The target is the YcgL domain-containing protein EDC23_2505 from Thiohalophilus: MNAVSCYVYRSRRKPGTYVYLPVENDWSDVPEHIQQILGETEQFLELALTPERQLALCTGADVIAAIQEQGFYLQMPPGDKSVTSL

The starting antibody Fv, with heavy and light chains each numbered sequentially, is: VH: QVQLVQSGAEVKKPGSSVKVSCKASGGTFRSYFIHWVRQAPGQGLEWMGEINLLSRRTDYNQRFKGRVTITADESTSTAYMELSSLRSEDTAVYYCARQPITDTGTGLEIWGQGTLVTVSS VL: DIVMTQTPLSLSVTPGQPASISCRSSQSVLNNVFGDSLHWYLQKPGQSPQLLIYEVSNRFSGVPDRFSGSGSGTDFTLKISRVEAEDVGVYYCMQNPEFTATFGQGTKLEIK

Modelled complex:
């Protein structure tokens, strides 16, 4: 699996919450209710992910799979279930 | 080679303001955080605040109580820190430092040479 | 406010001997993308600070392998396996997981 470019945004309303997008600032695949929960966001990072990449709370494979399936990856702080019922 | 070059030393009177510049050369200006850190004579490092050059959002150390303003000008690849209502306790060397947008973490990888600001009557 | 506590505040070390510096955080320093956002800097006499270790244990480019970092949670350690004369200066830990940053008070390393 080749690297997947992604653009990482962090939520000011929900510290510790990140959204990974495949296209810079393209929120069209992110459900409106998730965007409302996140509130204001800011771009934090650009990166190229391989499936083998180890991130703090997940793997590159987890991010790539989510981007392929739904167009984004949402990372909540550990134990926060507020948006995972989607 | 990436460098941060700061403006020269300044002598200021109490109650005035100072604005220190930090010019980045090499690399993409917009892809970094710029932090401001000061060091009073004989003292440790004190974080003052940061600007996210992508979002233009700022975050400040509350200990400065709104006296600090951090801005940036993409056309000149320059960040600025302005400290208002100067007191003698604000005499310090002021550093800018860059946190690049990379997948290697949040370390302050490149530091400016520092700018001495002396506040005296 | 997050407090970073360094111990000791001063070290006097014979050349060739090991040194160890502790840094404790009052709160978690976790960034959910990168992990524990805890970094070490050295400020040599008359110079700007320079990055030594980022994200707990990663040596920055050009840093000798006698420097190592470790720790987790709120307790972190910088070790120098064999101190050399060029290692003189003040060592700072720093945390910046998200939106704020805090330095420790510094640890002055001297050669005796």
């Amino acid at each position: 699996m080749n690297a997947v470019s992604c653009y990482v945004y962090r939520s000011r309303r929900k510290p510790g919450t990140y959204v990974y997008l495949p296209v810079e600032n393209d929120w069209s695949d992110v459900p409106e209710h998730i965007q409302q929960i996140l509130g204001e966001t800011e771009q934090f990072l650009e990166l190229a992910l391989t499936p083998e990449r180890q991130l703090a709370l997940c793997t590159g494979a987890d991010v790539i799979a989510a981007i392929q399936e739904q167009g984004f990856y949402l990372q909540m702080p550990p134990g926060d279930k507020s948006v995972t019922s989607l | 080679q990436v460098q941060l070059v700061q403006s020269g030393a300044e002598v200021k009177k109490p109650g005035s303001s100072v604005k220190v510049s930090c010019k980045a050369s090499g690399g993409t200006f917009r892809s970094y955080f710029i932090h401001w850190v000061r060091q009073a004579p004989g003292q440790g490092l004190e974080w003052m605040g940061e600007i996210n050059l992508l979002s233009r959002r700022t975050d400040y150390n509350q200990r400065f109580k709104g006296r600090v303003t951090i801005t940036a000008d993409e056309s000149t690849s320059t960040a600025y820190m302005e400290l208002s209502s100067l007191r003698s306790e604000d005499t310090a060397v002021y550093y800018c430092a860059r946190q690049p947008i990379t997948d290697t973490g949040t370390g302050l990888e490149i530091w400016g040479q520092g700018t001495l600001v002396t506040v005296s009557s | 406010d997050i407090v970073m506590t360094q111990t000791p505040l001063s070290l006097s070390v014979t050349p060739g001997q090991p040194a160890s510096i502790s840094c404790r955080s009052s709160q978690s320093v976790l960034n959910n993308v990168f992990g524990d956002s805890l970094h070490w800097y050295l400020q040599k006499p008359g110079q700007s600070p320079q990055l030594l270790i980022y994200e707990v244990s990663n040596r920055f480019s050009g840093v000798p392998d006698r420097f190592s970092g470790s720790g987790s949670g709120t307790d972190f350690t910088l070790k120098i396996s064999r101190v050399e004369a060029e290692d003189v200066g003040v060592y700072y830990c720093m945390q910046n997981p998200e939106f704020t940053a805090t330095f420790g008070q510094g640890t002055k390393l001297e050669i005796k």

Every structure and outcome here is computed rather than measured.

In which direction does light V33→M shift predicted affinity for the target? Downward, and by a lot, so the starting design remains the current lead. Valine rests against target Y18 and shares a backbone hydrogen bond with target A56. Methionine keeps both and reaches target Y20 and F44, but other contacts go, including the salt bridge from heavy R30 to target E24. The longer side chain may crowd this aromatic patch.

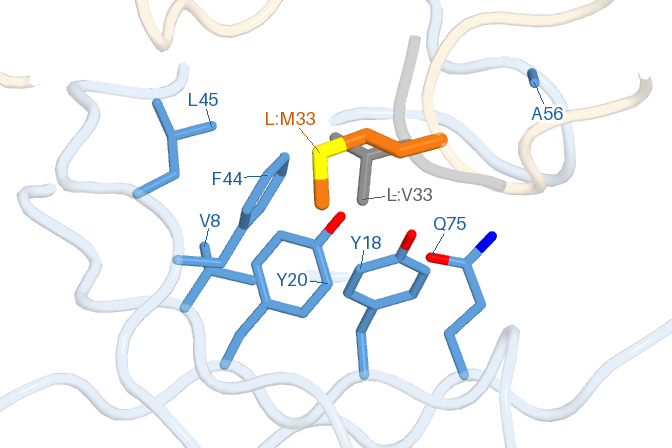
Light V33→M near target Y18, Y20, F44 and A56, with the old side chain gray, the new one orange and target residues blue. Dashes in these pictures mark polar contacts in a single prediction; some don't hold up in repeat predictions, and the text doesn't count them.

Is predicted binding better after light N32→E, or not? Better, and this variant becomes the current lead. Glutamate keeps the contact with target L57 and the backbone hydrogen bond to Q75, but gives up asparagine's contacts with target G16 and Y18. Meanwhile, heavy I101 and D103 form backbone hydrogen bonds with target E46. The benefit may come from this pairing of CDR-H3 with a target strand.

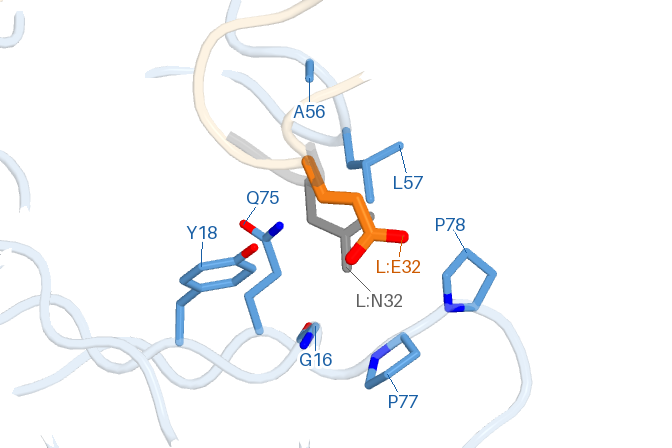
Light N32→E near target G16, Y18, L57 and Q75.

What happens to modelled affinity when heavy T102→P and T104→L are introduced together? It falls sharply, and neither is kept. Threonine 102 only grazes target L45 and E46, whereas proline leans on target L47; heavy 104 makes no lasting contact either way. The backbone bonds to target E46 disappear. Proline's rigidity could be responsible, but this step does not separate the mutations.

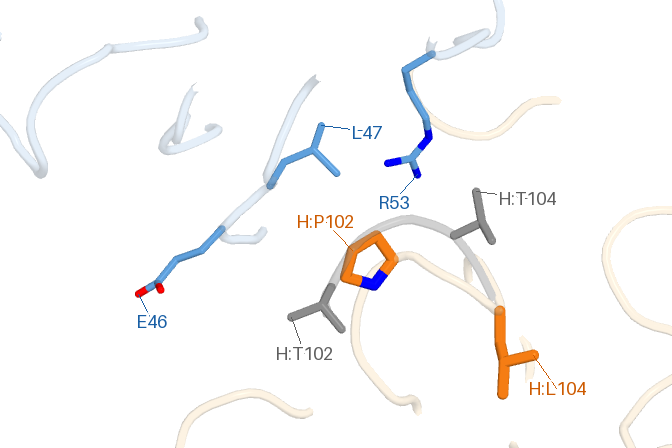
Heavy T102→P and T104→L near target E46, L47 and R53, with the old binder overlaid on the new pose.

Do heavy L54→F and D59→G strengthen or weaken the predicted complex? They weaken it greatly and are discarded. Leucine's contact with target Q43 and aspartate's salt bridge to target R12 vanish, and neither replacement engages the target. The binder shifts, and heavy N52 loses its hydrogen bonds to target E42 and Q43. Added bulk, lost charge or both could be the cause.

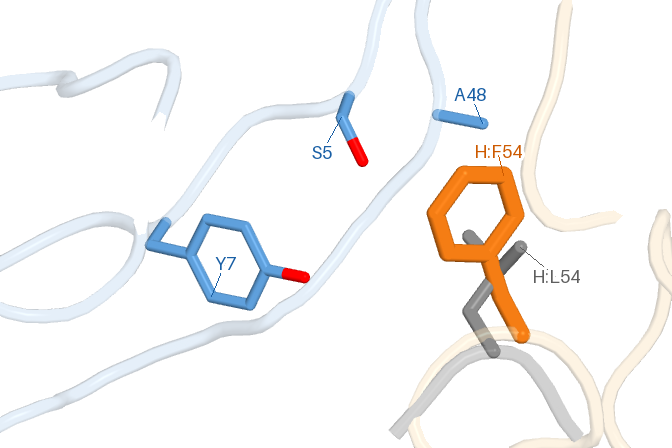
Heavy L54→F near target S5, Y7 and A48, with the old binder overlaid on the new pose.

Is the heavy S55→Y variant expected to bind better than, worse than or the same as the current lead? Far worse, so serine stays. Serine nestles against target E42 and hydrogen-bonds to it. Tyrosine's ring may not fit there, but the variant has no reliable modelled placement, so its contacts cannot be read.

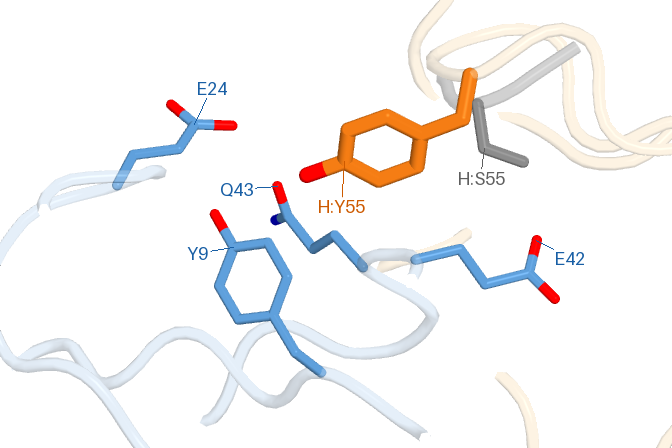
Heavy S55→Y near target E42 and Q43, with the variant overlaid on the earlier pose.

Which way does heavy R57→D move computed affinity? Steeply downward, and it is dropped. Arginine lies across target R12, E40 and E42, forming a salt bridge with E40. Aspartate holds no steady contact, the binder moves, and heavy N52 again loses its hydrogen bonds. Repulsion from the target's glutamates is a plausible reason.

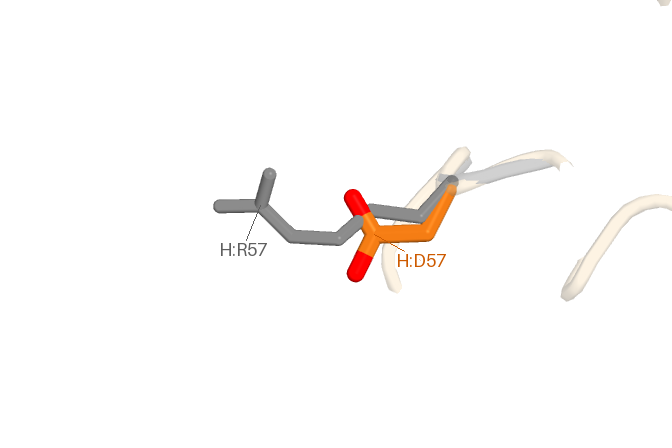
Heavy R57→D, with the old binder overlaid on the new pose and no target residue near enough to draw.

Is modelled binding better after heavy R57→F? Yes, and this becomes the current lead. Phenylalanine covers the same target residues, R12, E40 and E42. It forfeits the salt bridge but also removes a positive charge from beside target R12. A neutral side chain probably suits this patch of mixed charges because it repels none of them.

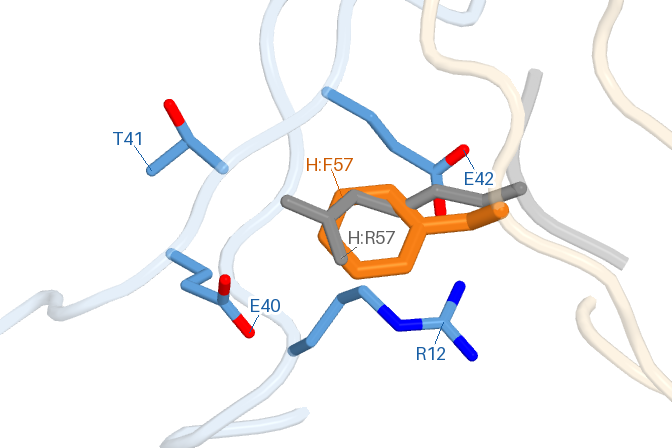
Heavy R57→F near target R12, E40 and E42.

What happens to predicted affinity with heavy F57→G and light E32→F? It drops a long way, and the pair is set aside. Glycine merely brushes target R12 and E42, which the ring had covered. Light F32 keeps glutamate's contacts and adds target G16, Y18, P77 and P78. Lost packing or extra flexibility at heavy 57 may outweigh those additions, though this step alone cannot assign blame.

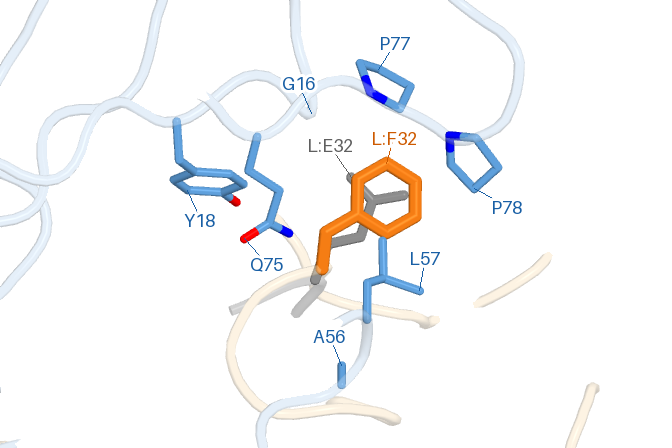
Light E32→F near target G16, Y18, L57, P77 and P78.

Does heavy D59→L strengthen or weaken the modelled complex? It weakens it, so aspartate stays. Aspartate forms a salt bridge with target R12, while leucine finds no stable partner. A new backbone hydrogen bond from heavy T58 to target R12 apparently fails to compensate. The negative charge seems worth having, even close to target E42.

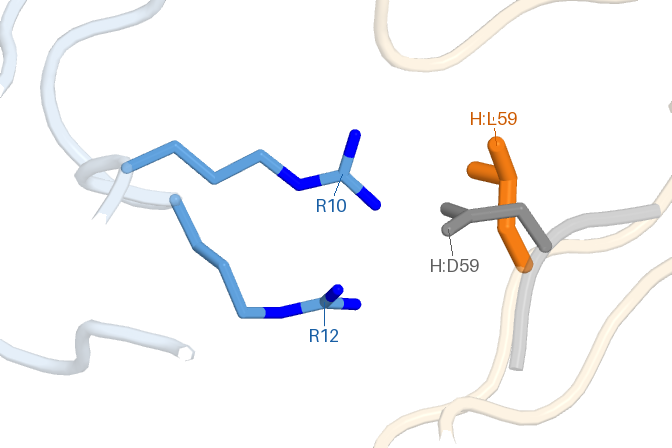
Heavy D59→L near target R10 and R12.

Is light F34→L better, worse or the same for predicted binding? About the same, so the current lead stands. Phenylalanine touches target F44 and L45, and leucine retains only L45. The ring's contact with target F44 appears dispensable.

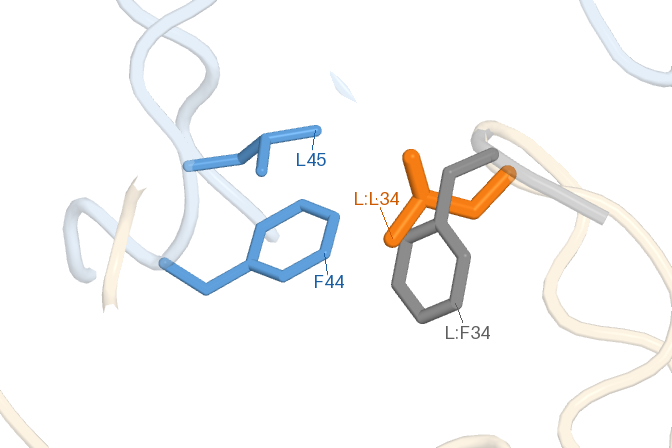
Light F34→L near target F44 and L45.

In which direction do light E32→F and F34→L together shift expected affinity? Upward, and both enter the current lead. Light F32 keeps target L57 and the backbone bond to Q75 while extending onto G16, P77 and P78. Light L34 again touches target L45, and light N31 regains a hydrogen bond to target Y18. Since the leucine alone changes little, the gain probably depends on light F32, whose ring suits the nonpolar prolines. That also casts suspicion on heavy G57 in the earlier pair.

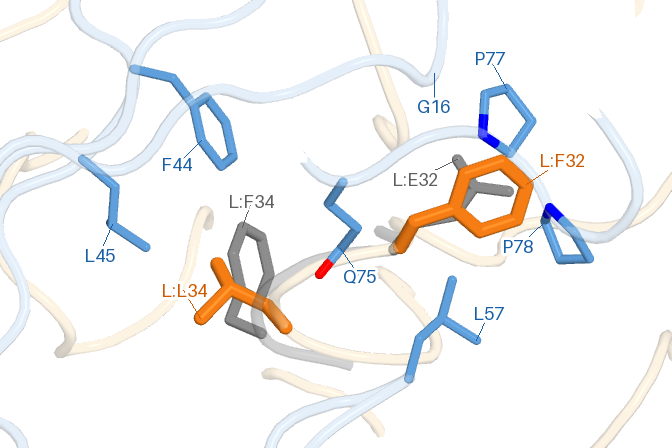
Light E32→F and F34→L near target F44, L45, L57, P77 and P78.

Does predicted binding improve after heavy F57→L, or not? It is essentially unchanged, and phenylalanine stays. Leucine lies against target R12, E40 and E42 just as the ring does, suggesting that aromaticity is unnecessary here.

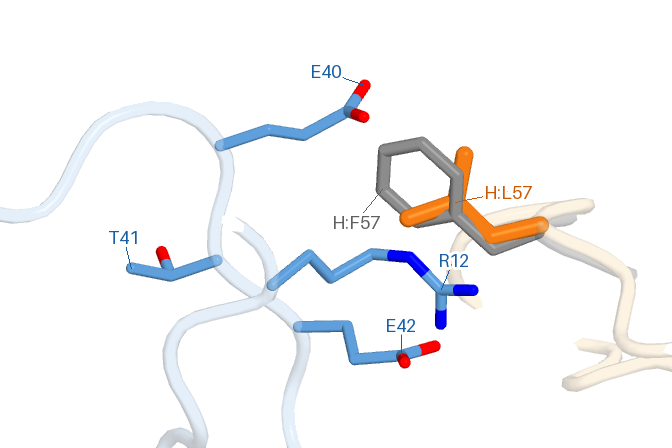
Heavy F57→L near target R12, E40 and E42.

What becomes of computed affinity when light V33→F is introduced? It falls heavily, so valine is retained. Phenylalanine adds target V8, F44 and L45 to valine's contacts with Y18 and Y20, but loses the backbone bond to target A56. The salt bridge from heavy E50 to target R10 and the backbone bond from heavy I101 to target E46 also go. As with methionine, extra bulk seems to buy local contact at the expense of the wider fit.

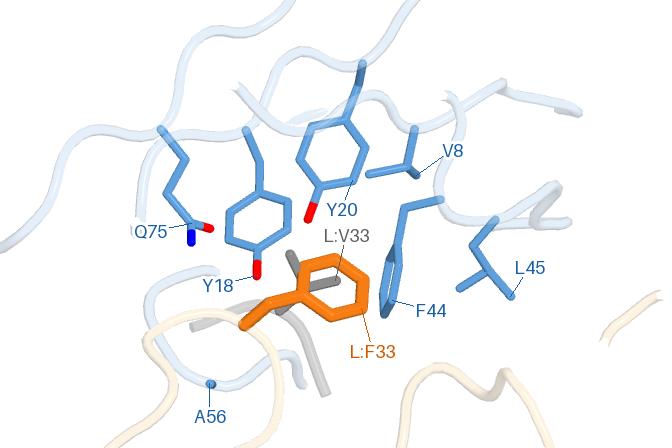
Light V33→F near target V8, Y18, Y20, F44 and A56.

Does light E98→I strengthen or weaken the predicted complex? Neither, to any clear degree, and glutamate stays. Isoleucine keeps the contact with target P15, loses the hydrogen bonds to target G16 and Y18, and bonds through its backbone to target R10. The lost bonds may contribute little, or the new one may offset them.

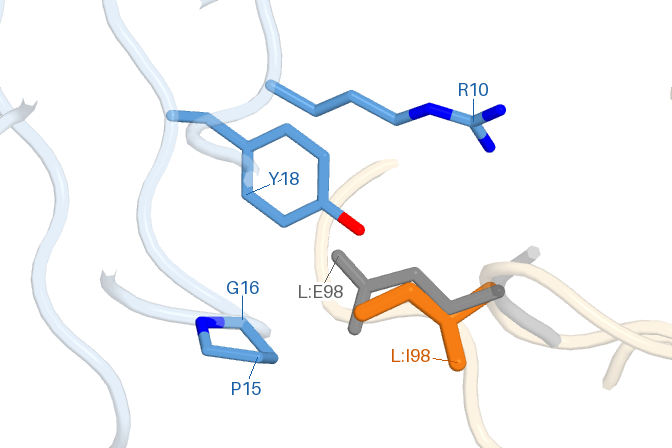
Light E98→I near target R10, P15, G16 and Y18.

With heavy F57→S and light F32→G, is modelled binding better, worse or the same? About the same, so the current lead is kept. Serine only skims target R12 and E42, where the ring had packed. Glycine sheds the packing on target G16, L57, P77 and P78, but its backbone still bonds to target Q75 and now to Y18. The contacts do not explain why losing both rings costs so little, and the result warns against calling either essential.

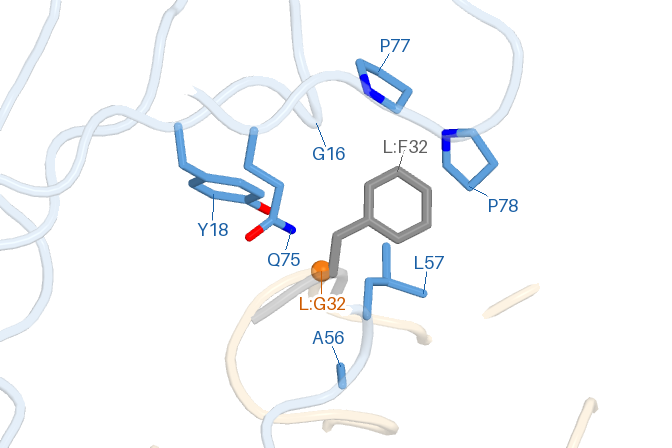
Light F32→G near target Y18, L57, Q75, P77 and P78.

The best design overall carries heavy R57→F, light N32→F and light F34→L, and is predicted to bind far better than the start: VH: QVQLVQSGAEVKKPGSSVKVSCKASGGTFRSYFIHWVRQAPGQGLEWMGEINLLSRFTDYNQRFKGRVTITADESTSTAYMELSSLRSEDTAVYYCARQPITDTGTGLEIWGQGTLVTVSS VL: DIVMTQTPLSLSVTPGQPASISCRSSQSVLNFVLGDSLHWYLQKPGQSPQLLIYEVSNRFSGVPDRFSGSGSGTDFTLKISRVEAEDVGVYYCMQNPEFTATFGQGTKLEIK

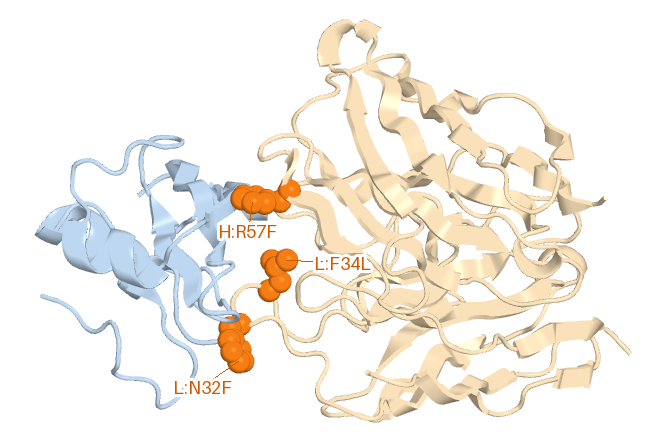
The whole final complex, with the target pale blue, the binder pale orange and side chains that differ from the start as orange spheres.

The predictions favor a binder that follows the target strand from E42 to A48. In the confidently modelled final interface, heavy N52 and the small, polar S55 hydrogen-bond to target E42, heavy L54 rests on target Q43, and heavy I101 and D103 pair with the backbone of target E46. Acidic heavy E50, D59 and D103 meet target R10, R12 and R53, respectively, while heavy F33 and light F99 lie against target R10. Heavy 57 does best uncharged, with phenylalanine or leucine covering the mixed charges.

On the light chain, the predictions favor compact valine at 33, against target Y18 and Y20 and backbone-bonded to A56. Light 32 bonds through its backbone to target Q75 with every residue tried; phenylalanine suits it, although glycine paired with heavy S57 does about as well. Light 34 accepts leucine or phenylalanine, and light 98 glutamate or isoleucine.

They disfavor bulk at light 33 or heavy 55, a negative charge at heavy 57, removal of the acid at heavy 59, and CDR-H3 changes that undo the backbone pairing. Touching more of the target is no assurance of better predicted binding when the surrounding bonds give way.